Nanobody substitutions against an OsmC family protein

The target was an OsmC family protein from a Candidatus Bathyarchaeota archaeon, possibly a single domain of it: MKKTGPASYHAETPSGTVTFGGGSPSPMDTVAASLGACLAISISKTLGVMRQKLDDIEIRLSFERKEEEPKIFEYFNIHLILRGEALSPAKVEKALHMSEESICPVSVILGLSGAQMRTTFAIENKTVS

The starting nanobody, numbered sequentially along its chain, was: QVQLVESGGGLVQAGGSLRLSCAASGSTYIPNVFGWYRQAPGKQRDFLAVIFSNGGTDYADSVKGRFTISRDNAKNTAYLQMNSLKVEDTAVYYCAALEFGYGFNTYWGQGTQVTVSS

Modelled complex:
Amino acid sequence: MKKTGPASYHAETPSGTVTFGGGSPSPMDTVAASLGACLAISISKTLGVMRQKLDDIEIRLSFERKEEEPKIFEYFNIHLILRGEALSPAKVEKALHMSEESICPVSVILGLSGAQMRTTFAIENKTVS
Amino acid sequence: QVQLVESGGGLVQAGGSLRLSCAASGSTYIPNVFGWYRQAPGKQRDFLAVIFSNGGTDYADSVKGRFTISRDNAKNTAYLQMNSLKVEDTAVYYCAALEFGYGFNTYWGQGTQVTVSS
């Protein structure tokens, strides 16, 4: 008698394999992760154009789905931690706002579907030790 | 392939005004961001202003209140209105654009000289 494992799915992309099922992220988790990645890229590039010195960006993301089927996204809760030198909170807020509304294609797509973004950020500027 | 051409530079007396233009061509998309920068001899290229496709703007503190960035999406062109010019504003002025095409590319113009005489 053999133990049966869960079904696992693989997607080949030009840049690598994405795995689903069997303990891997769900398709909805992967859409949410793509939003986080797109925001990280667009915010970093926008801050670069504004000559803000960003060393690192971390995104903590969660989501809520609608109760009615097929339970598409309703809310995204997004917290960004930006690490750099002398980052301006006003410029970070501008870059974040512009990225969510117009620069990040994934954010625009999800917004058109009716999902709402609840976004916050924290700045961790370099310290001398 | 996006190409940026700056124009409107030249010689002006202190207290005067100039309007710079930056025309973008070679893309089917309007740039998401236009920015203006300047570089004086022996200095790093400094940020001046940025304008987003929806009209939002941001400025360096050193030019806030004197310089105004604008854009005309129909002409795919950005402008920098420079008022109350000072000798310290003498530099080569550069336009840049950020486009969402493949890879979030940043494009630069060749620059236009602005010289402010006392």
């Amino acid at each position: 008698m053999k133990k049966t494992g869960p079904a696992s799915y693989h997607a080949e992309t030009p840049s690598g394999t994405v795995t689903f099922g069997g303990g891997s992220p769900s398709p909805m988790d992967t859409v949410a992760a793509s939003l986080g990645a797109c925001l990280a890229i667009s915010i970093s590039k926008t801050l670069g154009v504004m000559r803000q010195k960003l060393d690192d960006i971390e995104i903590r993301l969660s989501f809520e789905r609608k109760e009615e089927e097929p339970k598409i996204f309703e809310y995204f809760n997004i917290h960004l931690i930006l690490r750099g030198e002398a980052l301006s909170p006003a410029k970070v807020e501008k870059a974040l706002h512009m990225s969510e509304e117009s620069i990040c294609p994934v954010s625009v797509i999800l917004g058109l579907s009716g999902a709402q973004m609840r976004t916050t950020f924290a700045i961790e500027n370099k310290t001398v030790s | 392939q996006v190409q940026l051409v700056e124009s409107g530079g030249g010689l002006v007396q202190a207290g005067g005004s100039l309007r710079l233009s930056c025309a973008a061509s070679g893309s089917t998309y309007i740039p998401n961001v236009f920015g203006w920068y300047r570089q004086a001899p022996g200095k790093q290229r400094d940020f001046l202003a940025v304008i987003f496709s929806n009209g939002g703007t941001d400025y360096a503190d050193s030019v806030k209140g004197r310089f105004t960035i604008s854009r005309d999406n129909a002409k795919n062109t950005a402008y920098l209105q420079m008022n109350s010019l000072k000798v310290e504003d003498t530099a080569v002025y550069y336009c840049a654009a950020l486009e969402f095409g493949y890879g979030f590319n940043t494009y630069w113009g060749q620059g236009t000289q602005v010289t402010v005489s006392s």

Every structure and binding effect described here is a computational prediction, not a measurement.

The first step was P31F in the binder's CDR1, where the proline had no lasting contact with the target. The P31F variant was predicted to bind about as strongly as the starting design, which remained the baseline. The phenylalanine did not engage the target either, so the added ring apparently had nothing to bury against.

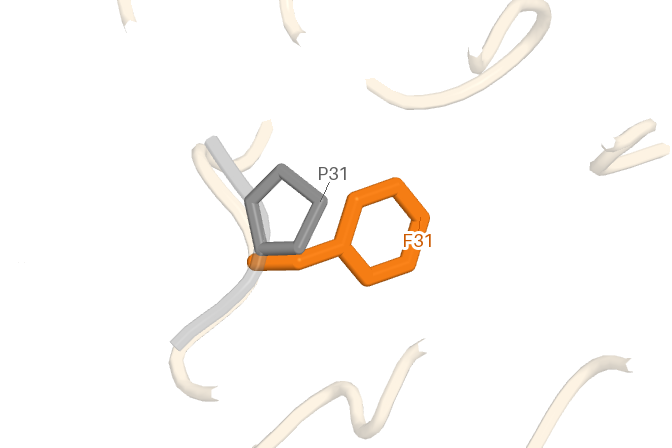
Close-up of P31F with the old side chain in gray and the new one in orange; target residues, blue in these views, are too distant to appear here. Throughout, dashed lines are the polar contacts of just the one model drawn; the text goes by what most predictions agree on, which may be fewer bonds.

Next came L98F in CDR3, where the leucine lay against the target's K45 and V49. The prediction was that L98F strengthened binding, and it entered the baseline. The phenylalanine kept only the V49 contact, while the binder's F100 lost its packing with target S42 and the binder's F104 lost target I41. The ring may have fitted V49 better, but the contacts alone did not explain the gain.

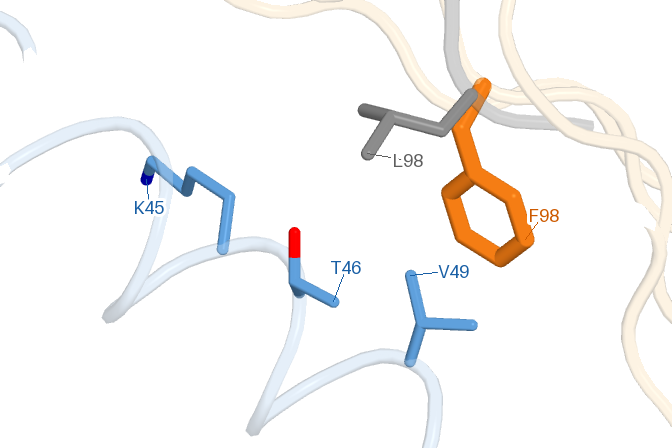
Close-up of L98F with target residues K45, T46 and V49.

The third step combined V33I+N54G+F98L. The binder's V33 in CDR1 grazed target V49 and I103, N54 in CDR2 grazed target M98, E101 and S102, and F98 rested on target V49. Given these substitutions, the variant was expected to fall short of the baseline in binding, and it was dropped. It could not be placed reliably on the target, leaving no contacts to interpret. Undoing L98F plausibly contributed, and glycine may have loosened CDR2, but neither effect was isolated.

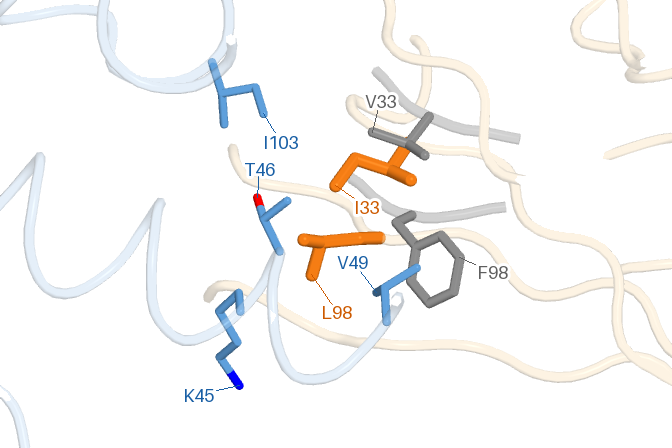
Close-up of V33I and F98L with target residues K45, T46, V49 and I103.

T28I+V33I changed two CDR1 positions. T28 had no persistent target contact, and V33 only brushed the target's V49 and I103. For predicted binding, the pair was highly beneficial, and both substitutions joined L98F in the baseline. I33 now packed against target V49, whereas I28 stayed off the interface. One extra carbon closing a hydrophobic gap is the simplest reading, although a contribution from T28I could not be excluded. V33I had also been part of the previous step, so any benefit from it seemed to depend on the accompanying residues.

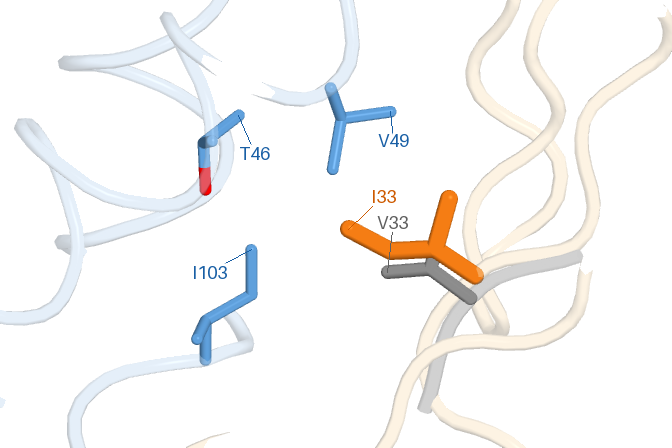
Close-up of V33I with target residues T46, V49 and I103.

T57Q+D58M moved to CDR2. T57 sat at the fringe of target K94, while D58 lay against target M50 and formed a salt bridge with target K91. The variant probably bound about as strongly as the baseline, by prediction, and was not kept. Q57 remained marginal to K94, and M58 spread across M50, K91 and K94. The salt bridge disappeared, as did a hydrogen bond from the binder's Y59 backbone to K91. Lysine's long carbon stem can serve as a hydrophobic surface, so the new packing may have roughly offset the lost polar interactions.

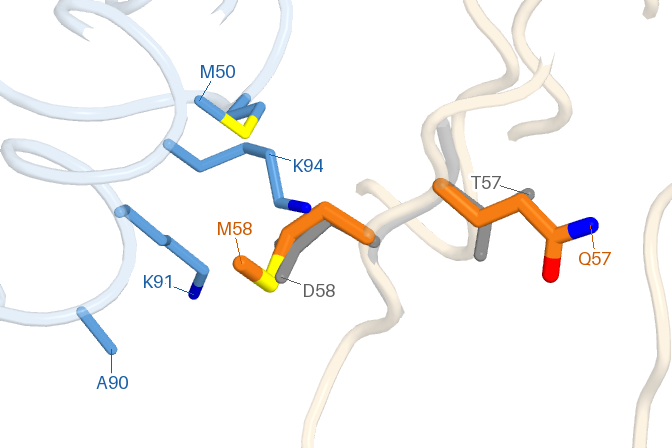
Close-up of D58M and T57Q with target residues M50, A90, K91 and K94.

G56S+T57Q stayed in CDR2, where G56 made a glancing contact with target M98 and T57 one with target K94. The modelled result was that the pair left binding essentially unchanged, and the baseline stood. S56 hydrogen-bonded to K94 and lay against M98, while Q57 again only skimmed K94. A hydrogen bond to a flexible surface lysine competes with water, which may be why the new contacts brought no net gain.

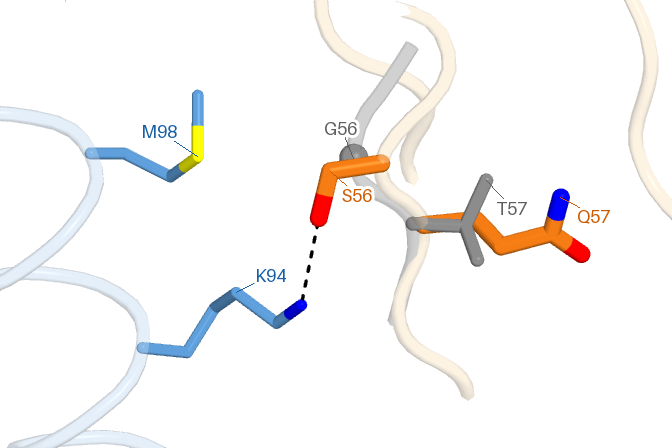
Close-up of G56S and T57Q with target residues K94 and M98.

The seventh step was I30T+G56S. I30 in CDR1 had no stable contact with the target, and G56 was still at the edge of target M98. With this pair, the variant was expected to roughly equal the baseline in binding, and it was set aside. T30 stayed clear of the target, and S56 again hydrogen-bonded to K94. Seeing the same result with a different partner substitution suggested that this bond was worth little by itself.

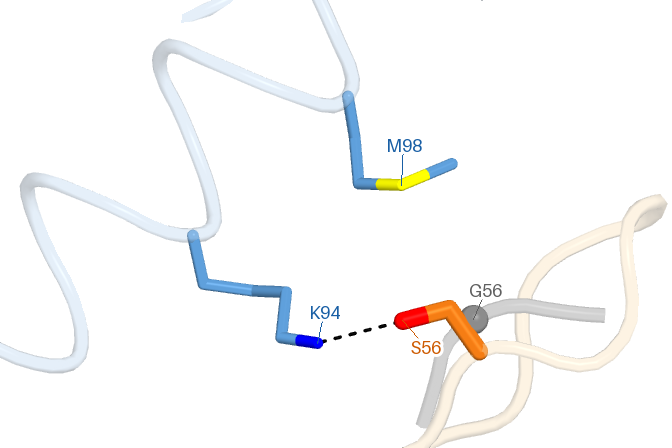
Close-up of G56S with target residues K94 and M98.

N32H+G56S+D58M spanned CDR1 and CDR2. N32 had no regular target contact, G56 grazed target M98, and D58 still touched target M50 and paired with target K91. In terms of computed binding the combination was beneficial, and all three substitutions entered the baseline. H32 just reached target I103, S56 lightly touched K94 and M98, and M58 covered M50, K91 and K94. The binder's N54 settled against target M98, while its V50 lost packing with target V49 and its Y59 backbone lost the bond to K91.

G56S and D58M had each appeared in neutral pairs, so the gain may have come from N32H or from the substitutions together reseating the loops. No variant separated those possibilities.

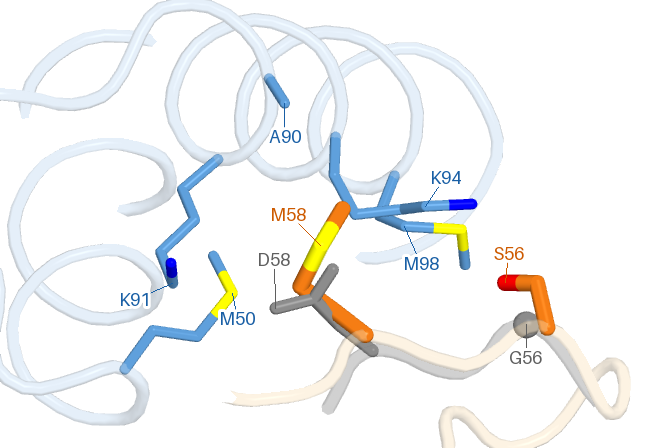
Close-up of D58M and G56S with target residues M50, A90, K91, K94 and M98.

S53D+F104M paired a CDR2 change with one in CDR3. S53 had slight contact with target S102, and F104 lay across target K45 and V49. The variant was predicted to bind far less strongly and was discarded. D53 hydrogen-bonded to S102 and the binder's S56 bonded to target K94, but M104 lost V49 and only grazed K45. A flexible methionine probably could not replace the ring's broad face, though the cost of bringing a charged aspartate into the interface could also have mattered.

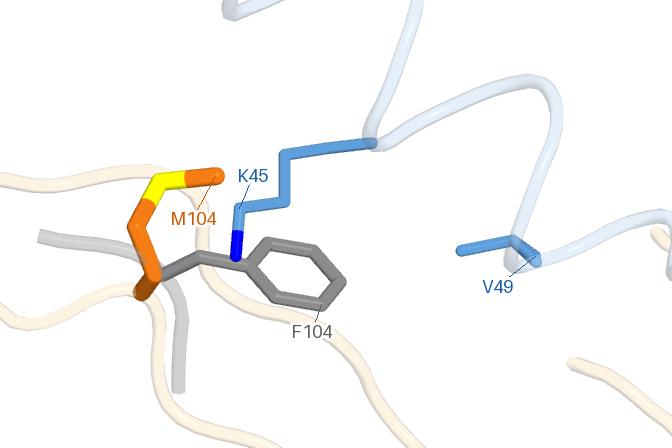
Close-up of F104M with target residues K45 and V49.

N54S altered the CDR2 asparagine that rested against target M98. The expectation was that N54S left binding about where it was, so the baseline kept its asparagine. The shorter serine only brushed M98, and the binder's S56 gained a hydrogen bond to target K94. Either the packing at position 54 mattered little or the neighboring bond made up for it.

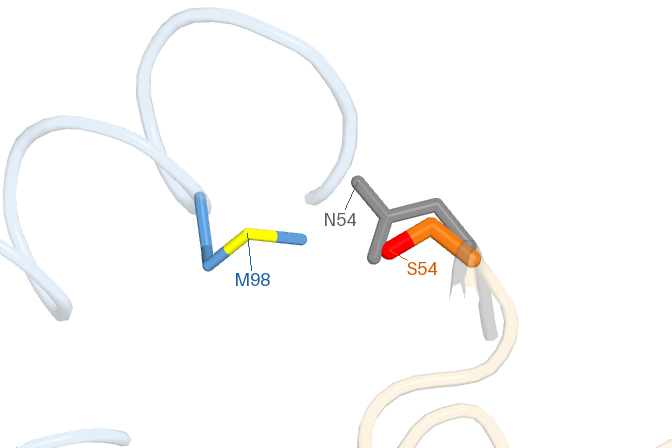
Close-up of N54S with target residue M98.

The eleventh step was N54H+F100L. N54 contacted target M98, and F100 in CDR3 bridged target K45 and I103. Given these changes, the variant was expected to fall far short of the baseline in binding, and it was not retained. H54 preserved the M98 contact, and the binder's S56 bonded to target K94. L100 kept I103 but lost K45, and the binder's F104 came away from target V49. The losses clustered in CDR3, suggesting that leucine was too small to span the site and support its neighbor, although N54H was not tested alone.

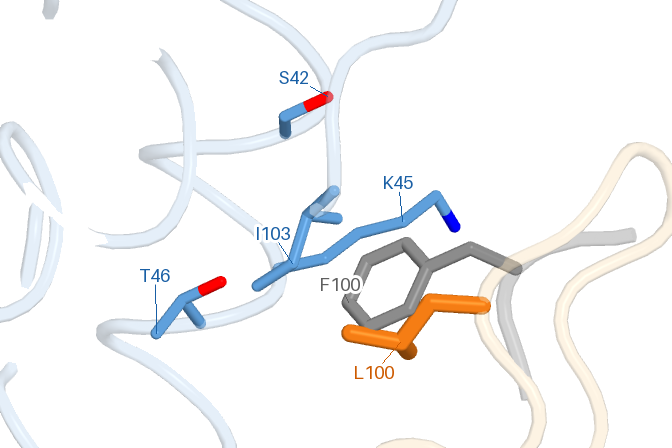
Close-up of F100L with target residues S42, K45, T46 and I103.

F52T+N54W+S56F redistributed bulk along CDR2. F52 nestled among the target's T46, K94, M98 and I103, N54 lay against M98, and S56 skimmed K94 and M98. For modelled binding, the set was severely detrimental, and the baseline was unchanged. No dependable binding arrangement emerged. Threonine would leave much of the space around position 52 empty, and large rings at 54 and 56 might crowd the target's helix, but these remained inferences.

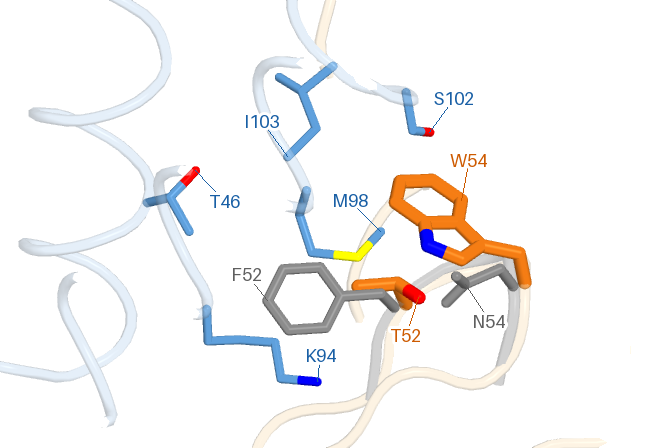
Close-up of F52T and N54W, with the variant overlaid on the earlier design's pose, showing target residues T46, K94, M98, S102 and I103.

I33L+F52Y+S56A was chemically more conservative. I33 touched target V49, F52 contacted target T46, K94, M98 and I103, and S56 lay at the margin of K94 and M98. According to the prediction, this variant probably bound much less strongly, and it was dropped. Its position on the target was uncertain, so no new contacts could be assigned. A tyrosine hydroxyl may have been hard to accommodate among largely nonpolar neighbors, and leucine's different branching may have spoiled the fit to V49.

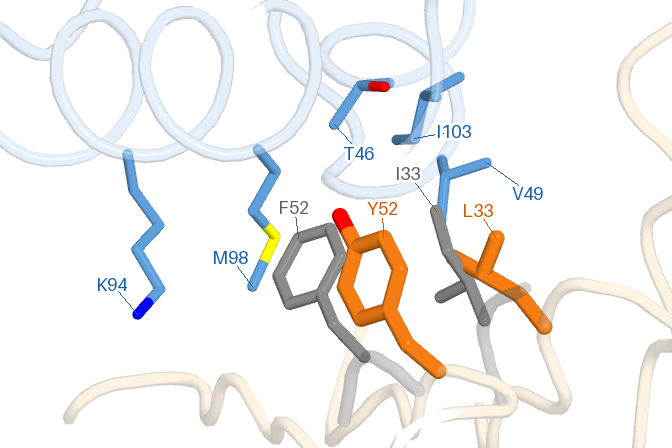
Close-up of F52Y and I33L with target residues T46, V49, K94, M98 and I103.

F52M+N54G replaced the ring lying among target T46, K94, M98 and I103, along with the asparagine beside M98. The computed outcome was that the pair greatly weakened binding, and it was not carried forward. Again there was no trustworthy placement. Threonine, tyrosine and methionine at 52 had now all accompanied large losses, consistent with a need for a flat, fully nonpolar ring. Each came with other changes, however, and N54G had also been in the unplaced variant of the third step.

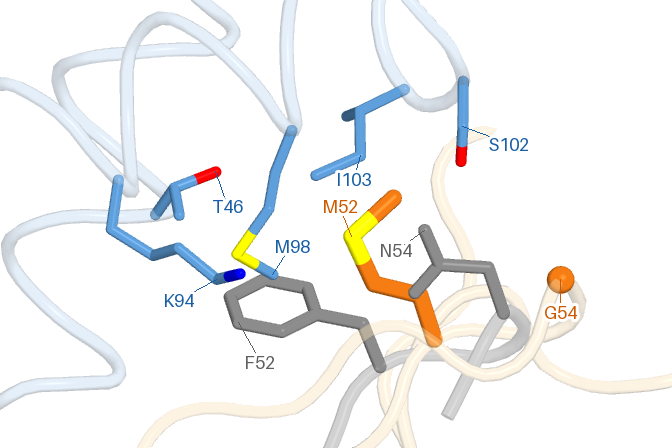
Close-up of F52M and N54G with target residues T46, K94, M98, S102 and I103.

I30T was then tried alone, at a CDR1 position with no sustained target contact. With I30T, the variant was expected to match the baseline in binding, more or less, and the isoleucine stayed. The threonine also made no lasting contact, in keeping with a position that contributed little to the interface.

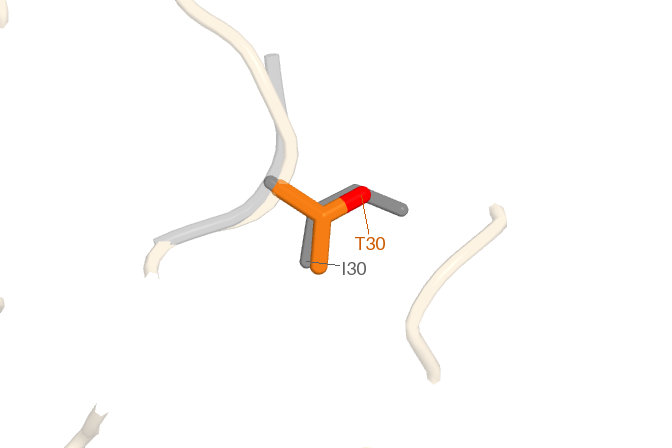
Close-up of I30T, with no target residue near enough to be drawn.

The best design overall was the baseline from the eighth step, carrying T28I+N32H+V33I+G56S+D58M+L98F. It was predicted to bind far more strongly than the starting nanobody, with moderate confidence in the modelled interface. Its sequence was: QVQLVESGGGLVQAGGSLRLSCAASGSIYIPHIFGWYRQAPGKQRDFLAVIFSNGSTMYADSVKGRFTISRDNAKNTAYLQMNSLKVEDTAVYYCAAFEFGYGFNTYWGQGTQVTVSS

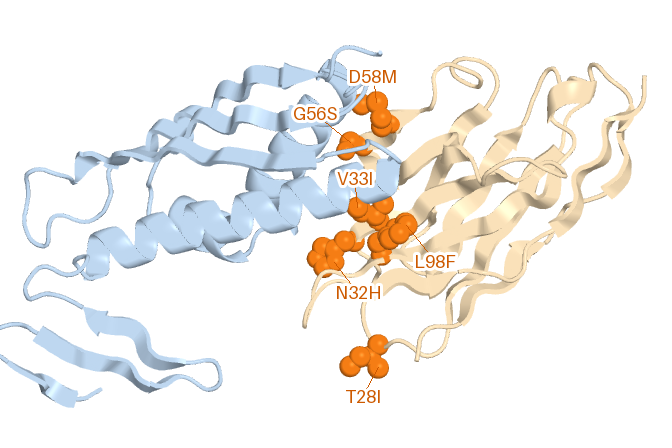
The whole final complex, with the target in pale blue, the binder in pale orange and the side chains that differ from the start as orange spheres.

Taken together, the predictions favored close hydrophobic coverage of a mostly helical site built from the target's K45, T46, V49, M50, K91, K94, M98 and I103. Target V49 was the hub, met by the binder's I33, F98 and F104, with framework Y37 hydrogen-bonding to its backbone. Phenylalanine at binder position 98 was the only gain traced to a single substitution, and isoleucine at 33 was part of the largest. Phenylalanine also appeared to be the preferred side chain at 52, among target T46, K94, M98 and I103, at 100, across K45 and I103, and at 104, across K45 and V49.

Around target M50, the favored design used the binder's F47, V50 and M58, with F47 and Y37 also covering R51 in a target loop. Methionine at 58 could stand in for the salt bridge to K91, so the target's lysines did not seem to require an acidic partner. Binder positions 30 and 31 tolerated the changes tried, as did 57 in paired substitutions, and 54 accepted serine as well as asparagine.

The predictions argued against replacing the phenylalanines at 52, 100 and 104, and counseled caution with glycine at 54, though all of that evidence came from combined substitutions. They gave little reason to pursue hydrogen bonds to target K94 or S102, least of all at the expense of aromatic packing.